Researcher: The target is polyprenyl synthetase from Luteimonas fraxinea.

Target sequence: MELEALLIAALREAGYGPDAIGSAMPRIIRIMQAEDVRIEMGRSLSRKEREYVRLQLELGLNVSEVVAGLQK

Starting nanobody: DVQLQESGGGLVQAGGSLRLSCAASGSVSSIIVMGWWRQAPGKEREFVARIYIGFDTRLADSVKGRFTISIDSAENTLALQMNRLKPEDTAVYYCFAVSDDDYWGQGTQVTVSS

Co-folded model of the target and the binder:
Amino acid sequence: MELEALLIAALREAGYGPDAIGSAMPRIIRIMQAEDVRIEMGRSLSRKEREYVRLQLELGLNVSEVVAGLQK
Amino acid sequence: DVQLQESGGGLVQAGGSLRLSCAASGSVSSIIVMGWWRQAPGKEREFVARIYIGFDTRLADSVKGRFTISIDSAENTLALQMNRLKPEDTAVYYCFAVSDDDYWGQGTQVTVSS
Repeated sequence: MELEALLIAALREAGYGPDAIGSAMPRIIRIMQAEDVRIEMGRSLSRKEREYVRLQLELGLNVSEVVAGLQK
Repeated sequence: DVQLQESGGGLVQAGGSLRLSCAASGSVSSIIVMGWWRQAPGKEREFVARIYIGFDTRLADSVKGRFTISIDSAENTLALQMNRLKPEDTAVYYCFAVSDDDYWGQGTQVTVSS
């Protein structure tokens, strides 16, 4: 089952309308991806590292690509 | 603001089970991710498990098959069921929540004796 479809269903149950869901989905996905980056790194990230993560995810990089960038 | 309060830690023999709970209060409707990290003496904090709003879960490889994460949406309570505990699971377990910011609880001690 796709993560996006599950998230949309959860947002509908929380009372969000279709326009609000469409507006919120990119932010929610980026928050989820940023958490997965932190998990893959296995440690706390600095403020500078968190900003790097946020910016790279906004550019469309996936979790593995962002992790690779932080490790170099 | 979100406040997190862990409970359920304690001393247990190897092979035993514990269930940790984390109660969330405050601006809880904005929480996207909840989960658990742990820190053993002299080590860095390490990931244990996370859940996205009651459906998608991820567990650390070292605890897969032994730990289960769940959320009680009626109580805004995160749970970690820990089975077949090993001495290496000994750590302070921290609840965390993510919205626009990160929130952490104070931690609860889990001690597994051999």

Modeller: All structures and effects on binding here are computed predictions, not measurements.

Researcher: Numbering each chain sequentially, does a nanobody mutant with Tyr52Thr in CDR2 and Asp102Arg in CDR3 enhance predicted binding?

Modeller: Yes, it enhances it. The starting design has no reliable placement, whereas now Thr52 rests against target Met32 and Arg102 forms a salt bridge with target Glu35. Arg102 also lies against target Arg38, despite their like charges. The new charge pair may help anchor the binder, though neither substitution is tested alone. This becomes the running best.

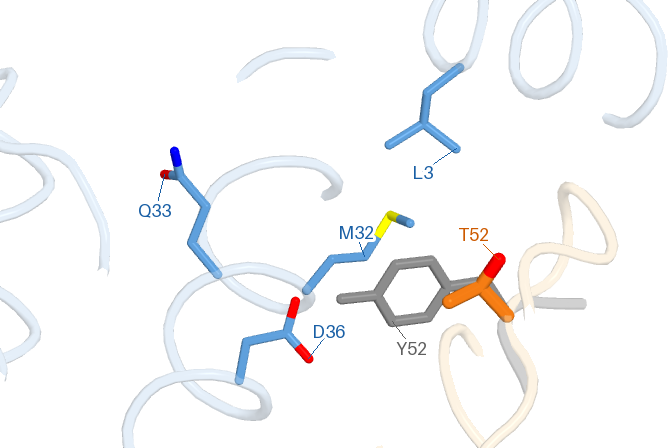
Tyr52Thr, with the old side chain gray, the new one orange, and target Leu3, Met32, Gln33 and Asp36 blue. Here and below, any dashes link polar atoms that lie close in one sampled model; some don't hold up in repeat predictions, and the text doesn't count them.

Researcher: Is Ile53Asp with Arg58Tyr, both in CDR2, expected to enhance or reduce affinity?

Modeller: It is expected to reduce it greatly, and the binding mode becomes uncertain. In the running best, Ile53 touches target Leu7 and Leu11, while Arg58 pairs with target Asp36 and Glu40. Aspartate probably suits those leucines poorly, and tyrosine cannot form salt bridges.

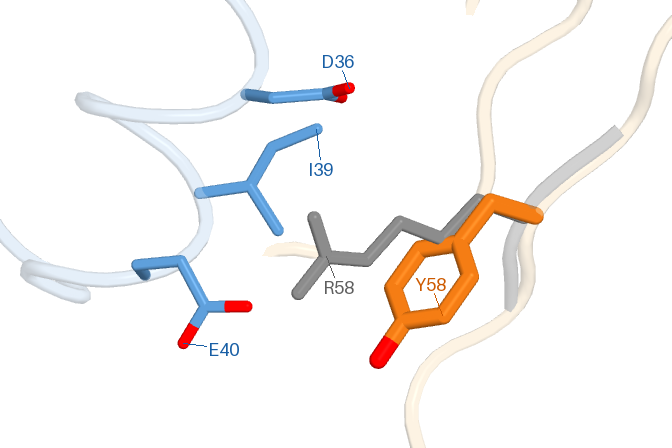
Arg58Tyr overlaid on the earlier pose, with target Asp36, Ile39 and Glu40.

Researcher: Are Ile53Leu and Phe55Val in CDR2, plus Ser99Asn in CDR3, beneficial, detrimental or neutral?

Modeller: Strongly beneficial, by prediction. Leu53 keeps target Leu7 and Leu11 and adds Ile28. Phe55 had no stable partner, but Val55 meets target Leu6 and Ala10. Asn99 only grazes target Arg27 and Ile31, much as serine grazed Ile31. Binder Ile32 and Val33 loosen from target Met32, but wider coverage of the hydrophobic helical surface plausibly outweighs that. All three carry into the running best.

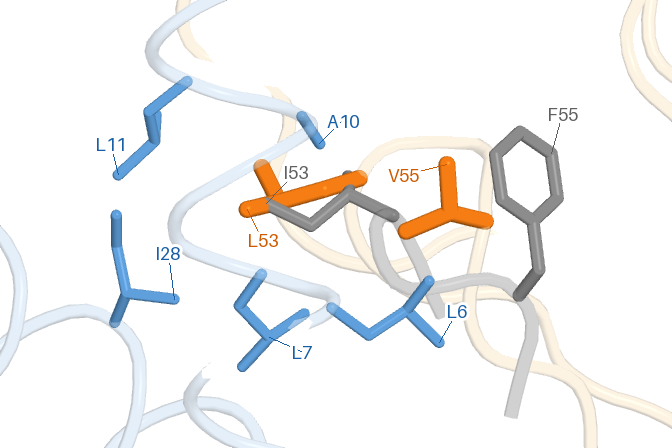
Ile53Leu and Phe55Val with target Leu6, Leu7, Ala10, Leu11 and Ile28.

Researcher: If the running best acquires Val33Leu in CDR1, Val55Pro and Arg102Gly, which way does predicted binding move?

Modeller: Sharply downward, with no dependable placement left. Val33 only brushed target Ile31, Met32 and Glu35, but the other two positions had firmer roles. Glycine cannot keep the bridge to target Glu35, and proline may distort the loop facing target Leu6 and Ala10.

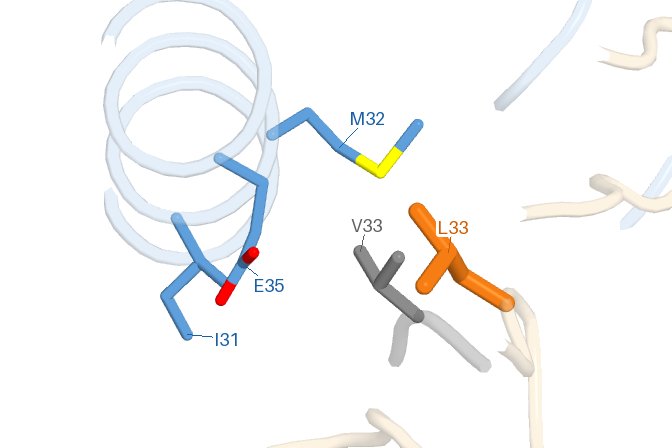
Val33Leu with target Ile31, Met32 and Glu35.

Researcher: True or false: Ile32Val in CDR1 with Asn99Asp strengthens binding.

Modeller: False; predicted binding is essentially unchanged. Val32 sits against target Ile28 and Ile31 as isoleucine did, and Asp99 remains at the fringe of target Arg27 and Ile31. Binder Ser30 gains a backbone hydrogen bond to target Arg27, without evident benefit. The running best stays.

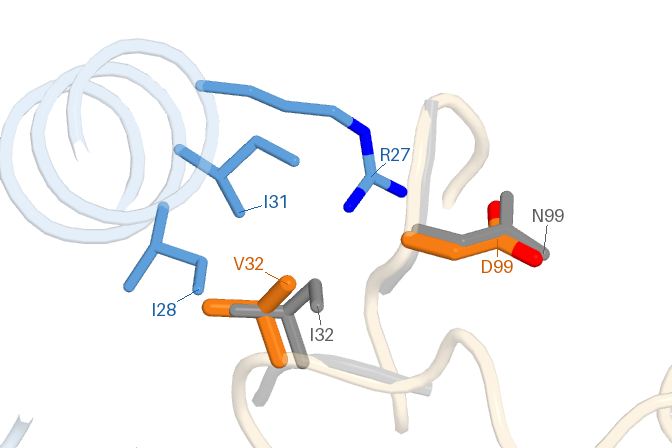
Ile32Val and Asn99Asp with target Arg27, Ile28 and Ile31.

Researcher: Does Leu53Phe with Val98Thr in CDR3 enhance binding?

Modeller: No, predicted binding drops steeply. Phe53 keeps leucine's partners and adds target Ala10, while position 98 exchanges hydrophobic contact with target Ile31 for a hydrogen bond to Glu35. Binder Val33 also regains target Met32. These contacts don't explain the drop, although the ring may be too bulky for a comfortable fit.

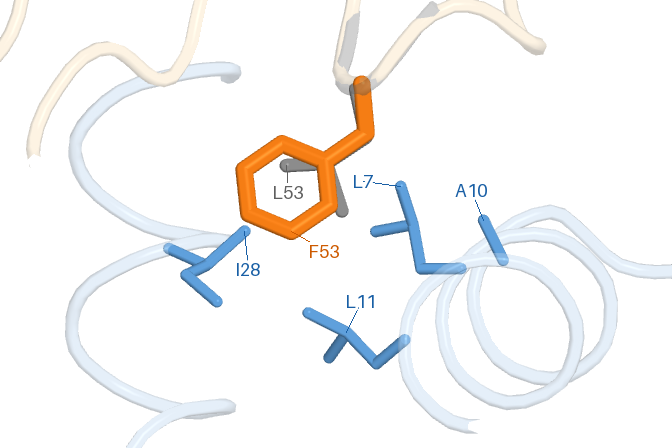
Leu53Phe with target Leu7, Ala10, Leu11 and Ile28.

Researcher: What is expected for affinity from Ile31Leu and Val33Ile in CDR1, with Phe96Leu in CDR3?

Modeller: An enhancement. Ile33 nestles against target Ile31, Met32 and Glu35, which valine only skimmed, so its extra carbon may fill a gap. Binder position 31 has no lasting contact either way. Leu96 touches target Glu35 less than phenylalanine did, and framework Trp37 loses target Arg38. The credit cannot be divided, and all three join the running best.

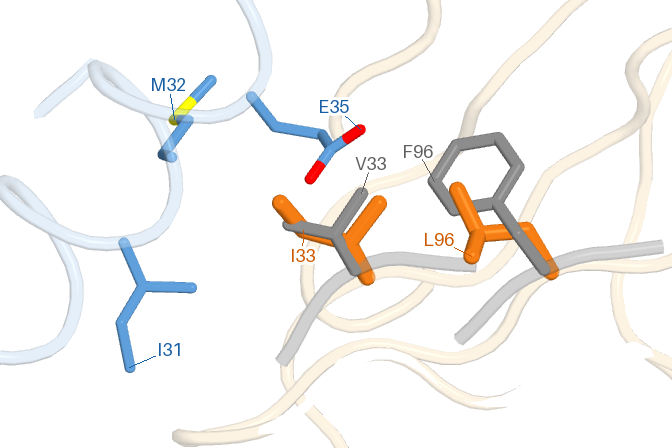
Val33Ile and Phe96Leu with target Ile31, Met32 and Glu35.

Researcher: Which label fits Ser29Asp in CDR1 with Thr52Phe: beneficial, detrimental or neutral?

Modeller: Highly detrimental, as modelled. Position 29 makes no consistent contact before or after. Phe52 reaches beyond target Met32 to Leu7 and Ile28, but binder Leu53 loses target Leu11, and Val55 loses target Leu6 and Ala10. The ring seems to gain its contacts by displacing its neighbours.

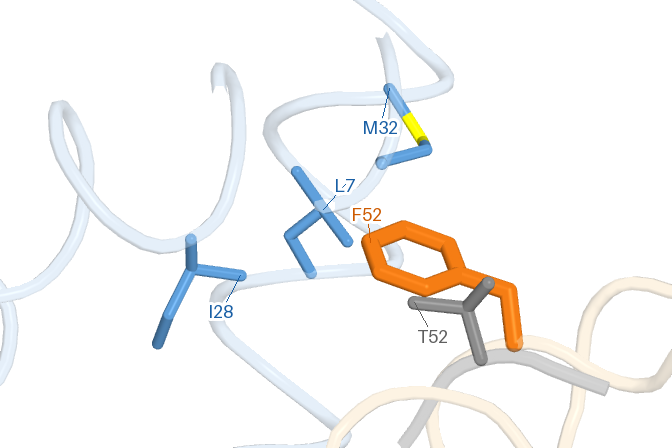
Thr52Phe with target Leu7, Ile28 and Met32.

Researcher: Suppose the running best acquires Leu53Glu, Leu96Glu and, in CDR3, Asp100Glu. Where does binding go?

Modeller: Far downward, the prediction says. Glu53 retains target Ile28 but loses Leu7 and Leu11. Glu96 brings a negative charge close to target Glu35, while Glu100 preserves aspartate's salt bridge with target Arg27. Lost hydrophobic contact and repulsion are the likely costs, unrelieved by new contacts from binder Ser30 and Ile32 to target Arg27.

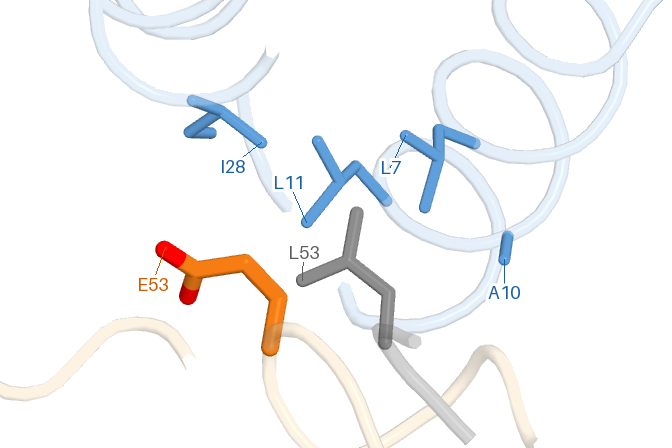
Leu53Glu with target Leu7, Ala10, Leu11 and Ile28.

Researcher: True or false: Thr52Phe, Leu96Phe and Arg102Asp together strengthen binding.

Modeller: False; it is predicted to be much weaker. Phe96 restores contact with target Glu35, and Asp102 trades the Glu35 salt bridge for one with target Arg38. Phe52 again spreads onto target Leu7 and Ile28, while binder Ile33 loses target Met32 and Val55 loses target Leu6. Both Phe52 mutants disturb Val55, which suggests crowding.

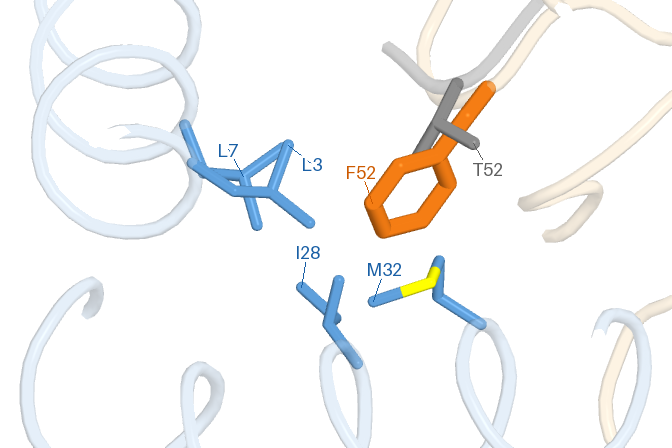
Thr52Phe with target Leu3, Leu7, Ile28 and Met32.

Researcher: Does Asp56Ser in CDR2 with Arg102Ser enhance binding?

Modeller: No, it reduces predicted binding. Asp56 lay against target Leu3, whereas serine only brushes Leu3, Leu6, Leu7 and Met32. Ser102 hydrogen-bonds to target Arg38 but gives up the Glu35 bridge. Framework Trp37 and Glu44 pick up target Arg38 and Arg43 respectively, apparently too little to compensate.

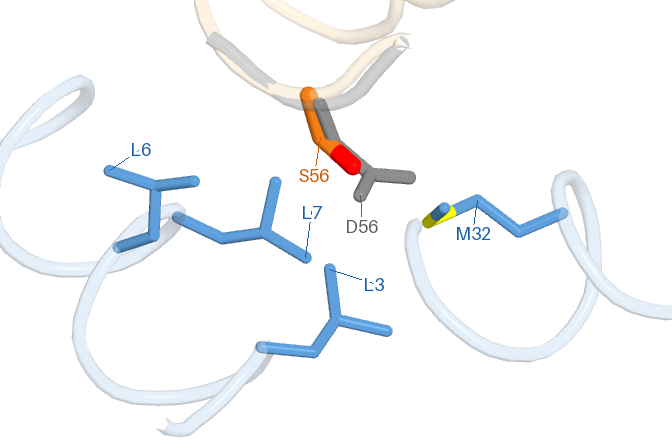
Asp56Ser with target Leu3, Leu6, Leu7 and Met32.

Researcher: Are Ile32Gln, Arg58Thr and Val98Thr together expected to raise or lower affinity?

Modeller: They are expected to lower it drastically, leaving the complex ill defined. Glutamine puts a polar group where Ile32 met target Ile28 and Ile31. Threonine at 58 cannot reproduce the bridges to target Asp36 and Glu40. Val98 had only slight contact with target Ile31 and Glu35, so its share is less clear.

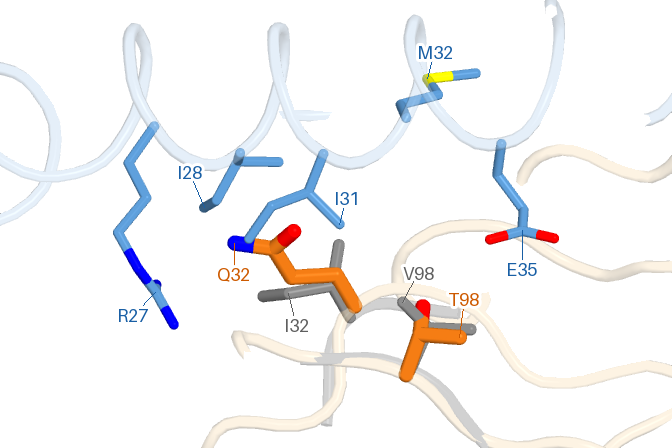
Ile32Gln and Val98Thr overlaid on the earlier pose, with target Arg27, Ile28, Ile31, Met32 and Glu35.

Researcher: How would you label Leu53Ile, Asp56Asn and Leu96Asn?

Modeller: Strongly detrimental in the prediction. Ile53 holds target Leu7 and Ile28 but misses Leu11, hinting that branching matters even at equal size. Asn56 still meets target Leu3, and Asn96 skims target Glu35 as leucine did. So small a change in contacts hardly accounts for so large a loss.

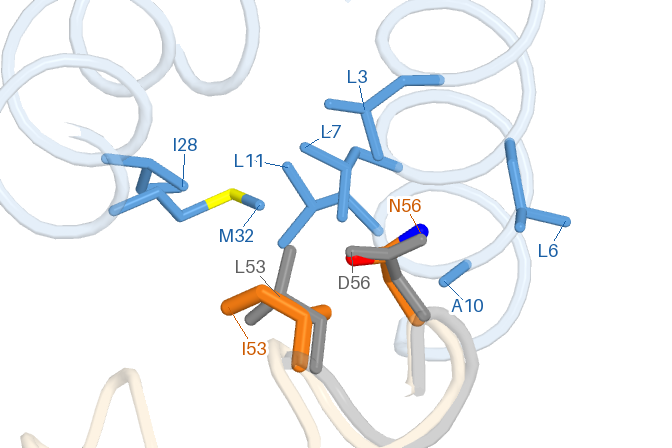
Leu53Ile and Asp56Asn with target Leu3, Leu7, Leu11 and Ile28.

Researcher: With Arg50Gly in CDR2, Asp56Gln and Val98Ile, which direction would binding move?

Modeller: Most likely far downward, as no convincing complex is predicted. Glycine removes Arg50's salt bridge with target Asp36, a plausible cause. The other substitutions lengthen side chains, at 56 beside target Leu3 and at 98 near target Ile31 and Glu35, and could also contribute.

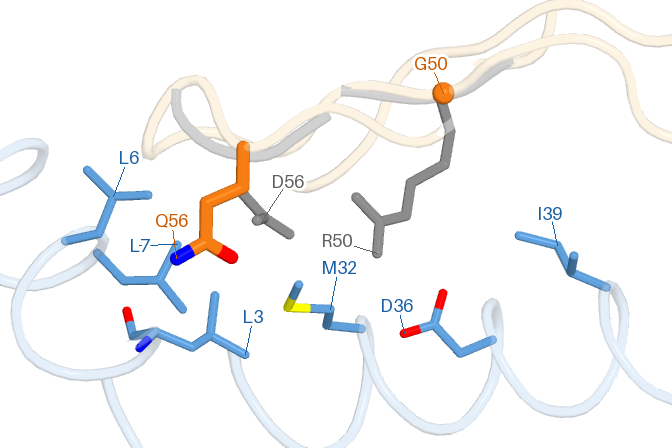
Asp56Gln and Arg50Gly overlaid on the earlier pose, with target Leu3, Met32, Asp36 and Ile39.

Researcher: True or false: Ile33Thr, Asn99Gln and Asp100Glu strengthen binding.

Modeller: False; computed binding gets weaker. The smaller, polar Thr33 loses isoleucine's hold on target Ile31, Met32 and Glu35, and binder Leu53 slips off target Ile28. Gln99 remains peripheral, Glu100 keeps the bridge to target Arg27, and Arg102 moves closer against target Glu35. The lost hydrophobic packing seems the likeliest reason.

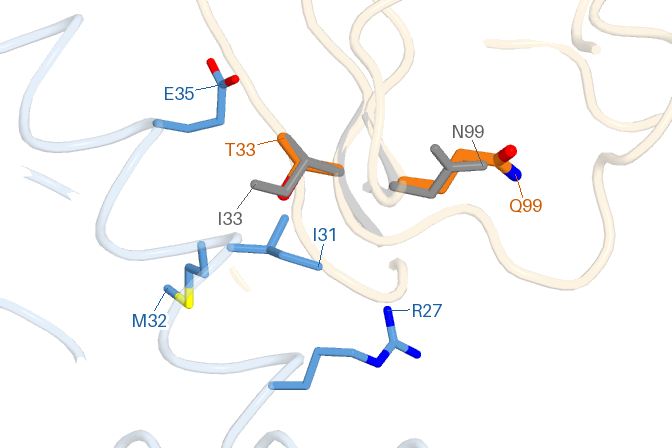
Ile33Thr and Asn99Gln with target Arg27, Ile31, Met32 and Glu35.

Researcher: Does the Leu53Ile, Asp100Ile mutant enhance binding?

Modeller: No, predicted binding falls heavily and the binder's position becomes doubtful. Unlike aspartate or glutamate, isoleucine at 100 cannot pair with target Arg27. Position 53 also gives up the leucine that spanned target Leu7, Leu11 and Ile28, so both substitutions are suspect.

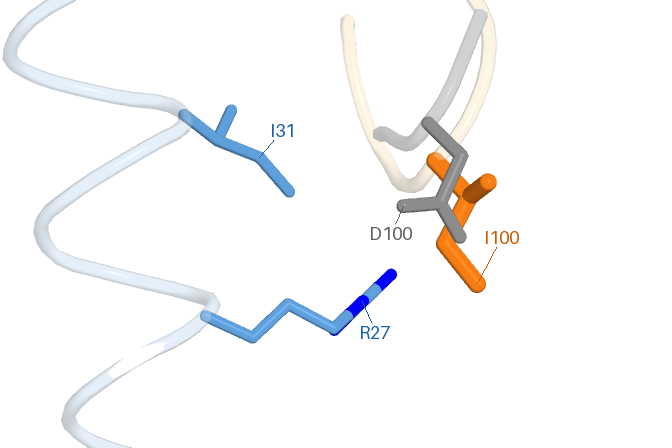
Asp100Ile overlaid on the earlier pose, with target Arg27 and Ile31.

Researcher: Should we expect Leu96Gln, Asn99Leu and Arg102Gly to enhance or reduce affinity?

Modeller: Expect a large reduction. Gln96 turns a faint contact with target Glu35 into a hydrogen bond, and Leu99 stays marginal beside target Arg27 and Ile31. Gly102 loses both target Glu35 and Arg38, although framework Trp37 picks up the latter. A neutral hydrogen bond may be a poor replacement for the salt bridge.

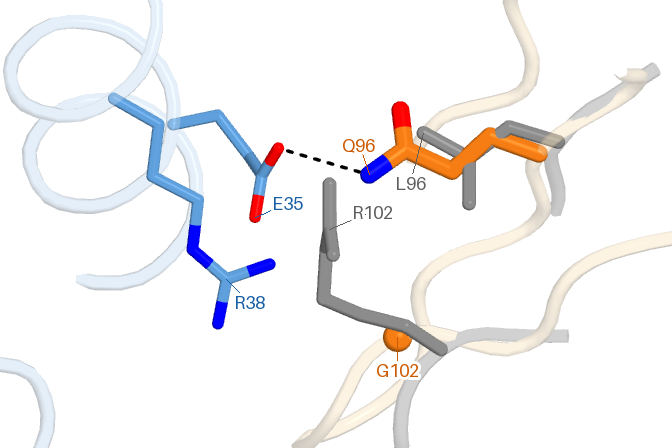
Arg102Gly and Leu96Gln with target Glu35 and Arg38.

Researcher: Beneficial, detrimental or neutral: Ile32Trp, Val55Ala and Arg102Ser?

Modeller: Very detrimental, by prediction. Trp32 keeps target Ile28 and Ile31, but Ala55 appears too short for target Leu6 and Ala10, and Ser102 merely grazes target Arg38, without the Glu35 bridge. Binder Leu53 shifts from target Leu7 and Ile28 toward Ala10, and Asp56 leaves target Leu3. The bulky tryptophan may be nudging CDR2 aside.

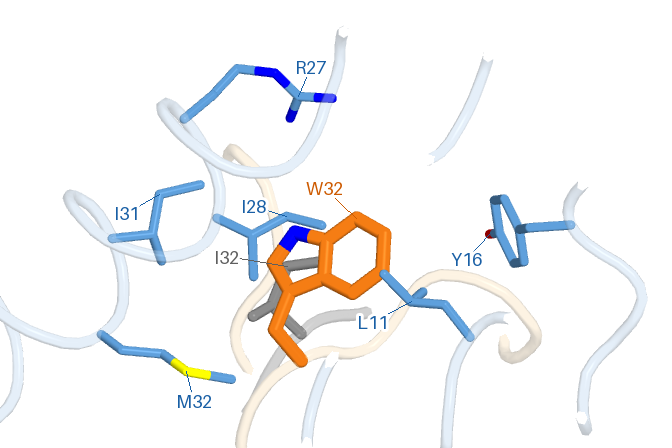
Ile32Trp with target Arg27, Ile28, Ile31 and Met32.

Researcher: Which design comes out best overall?

Modeller: The one carrying Ile31Leu, Val33Ile, Tyr52Thr, Ile53Leu, Phe55Val, Phe96Leu, Ser99Asn and Asp102Arg. It is predicted to bind far better than the start, with a confidently modelled interface.

Final sequence: DVQLQESGGGLVQAGGSLRLSCAASGSVSSLIIMGWWRQAPGKEREFVARITLGVDTRLADSVKGRFTISIDSAENTLALQMNRLKPEDTAVYYCLAVNDDRYWGQGTQVTVSS

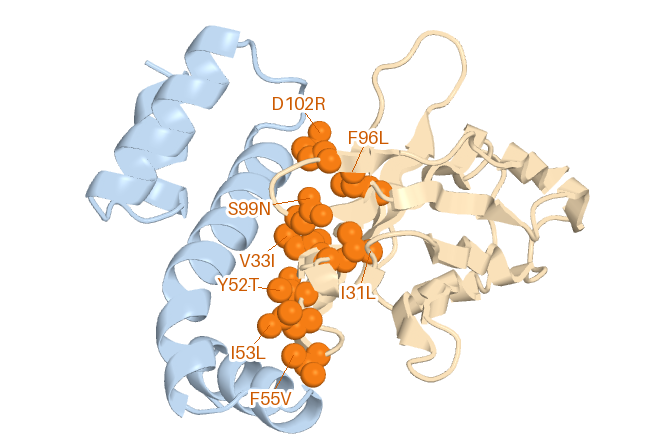
The whole final complex, with the target pale blue, the binder pale orange and side chains that differ from the start as orange spheres.

Researcher: What does this target want from a binder?

Modeller: The predictions favor medium-sized aliphatic side chains over its hydrophobic helices. Binder Leu53 spans target Leu7, Leu11 and Ile28, and Val55 covers target Leu6 and Ala10. Isoleucine or valine at 32 meets target Ile28 and Ile31, while Ile33 and a compact Thr52 share target Met32. Binder Asp56 rests on target Leu3, and framework Trp37 and Phe47 on target Ile39.

Around that patch they favor complementary charges: binder Arg50 with target Asp36, Arg58 with target Asp36 and Glu40, Arg102 with target Glu35, and an acid at 100 with target Arg27.

They disfavor large rings at binder positions 32, 52 and 53, acids at 53, polar residues at 32, 33 and 96, and removing the salt bridges, even when new contacts appear in exchange. Since every mutant combines substitutions, these preferences for individual positions remain inferences.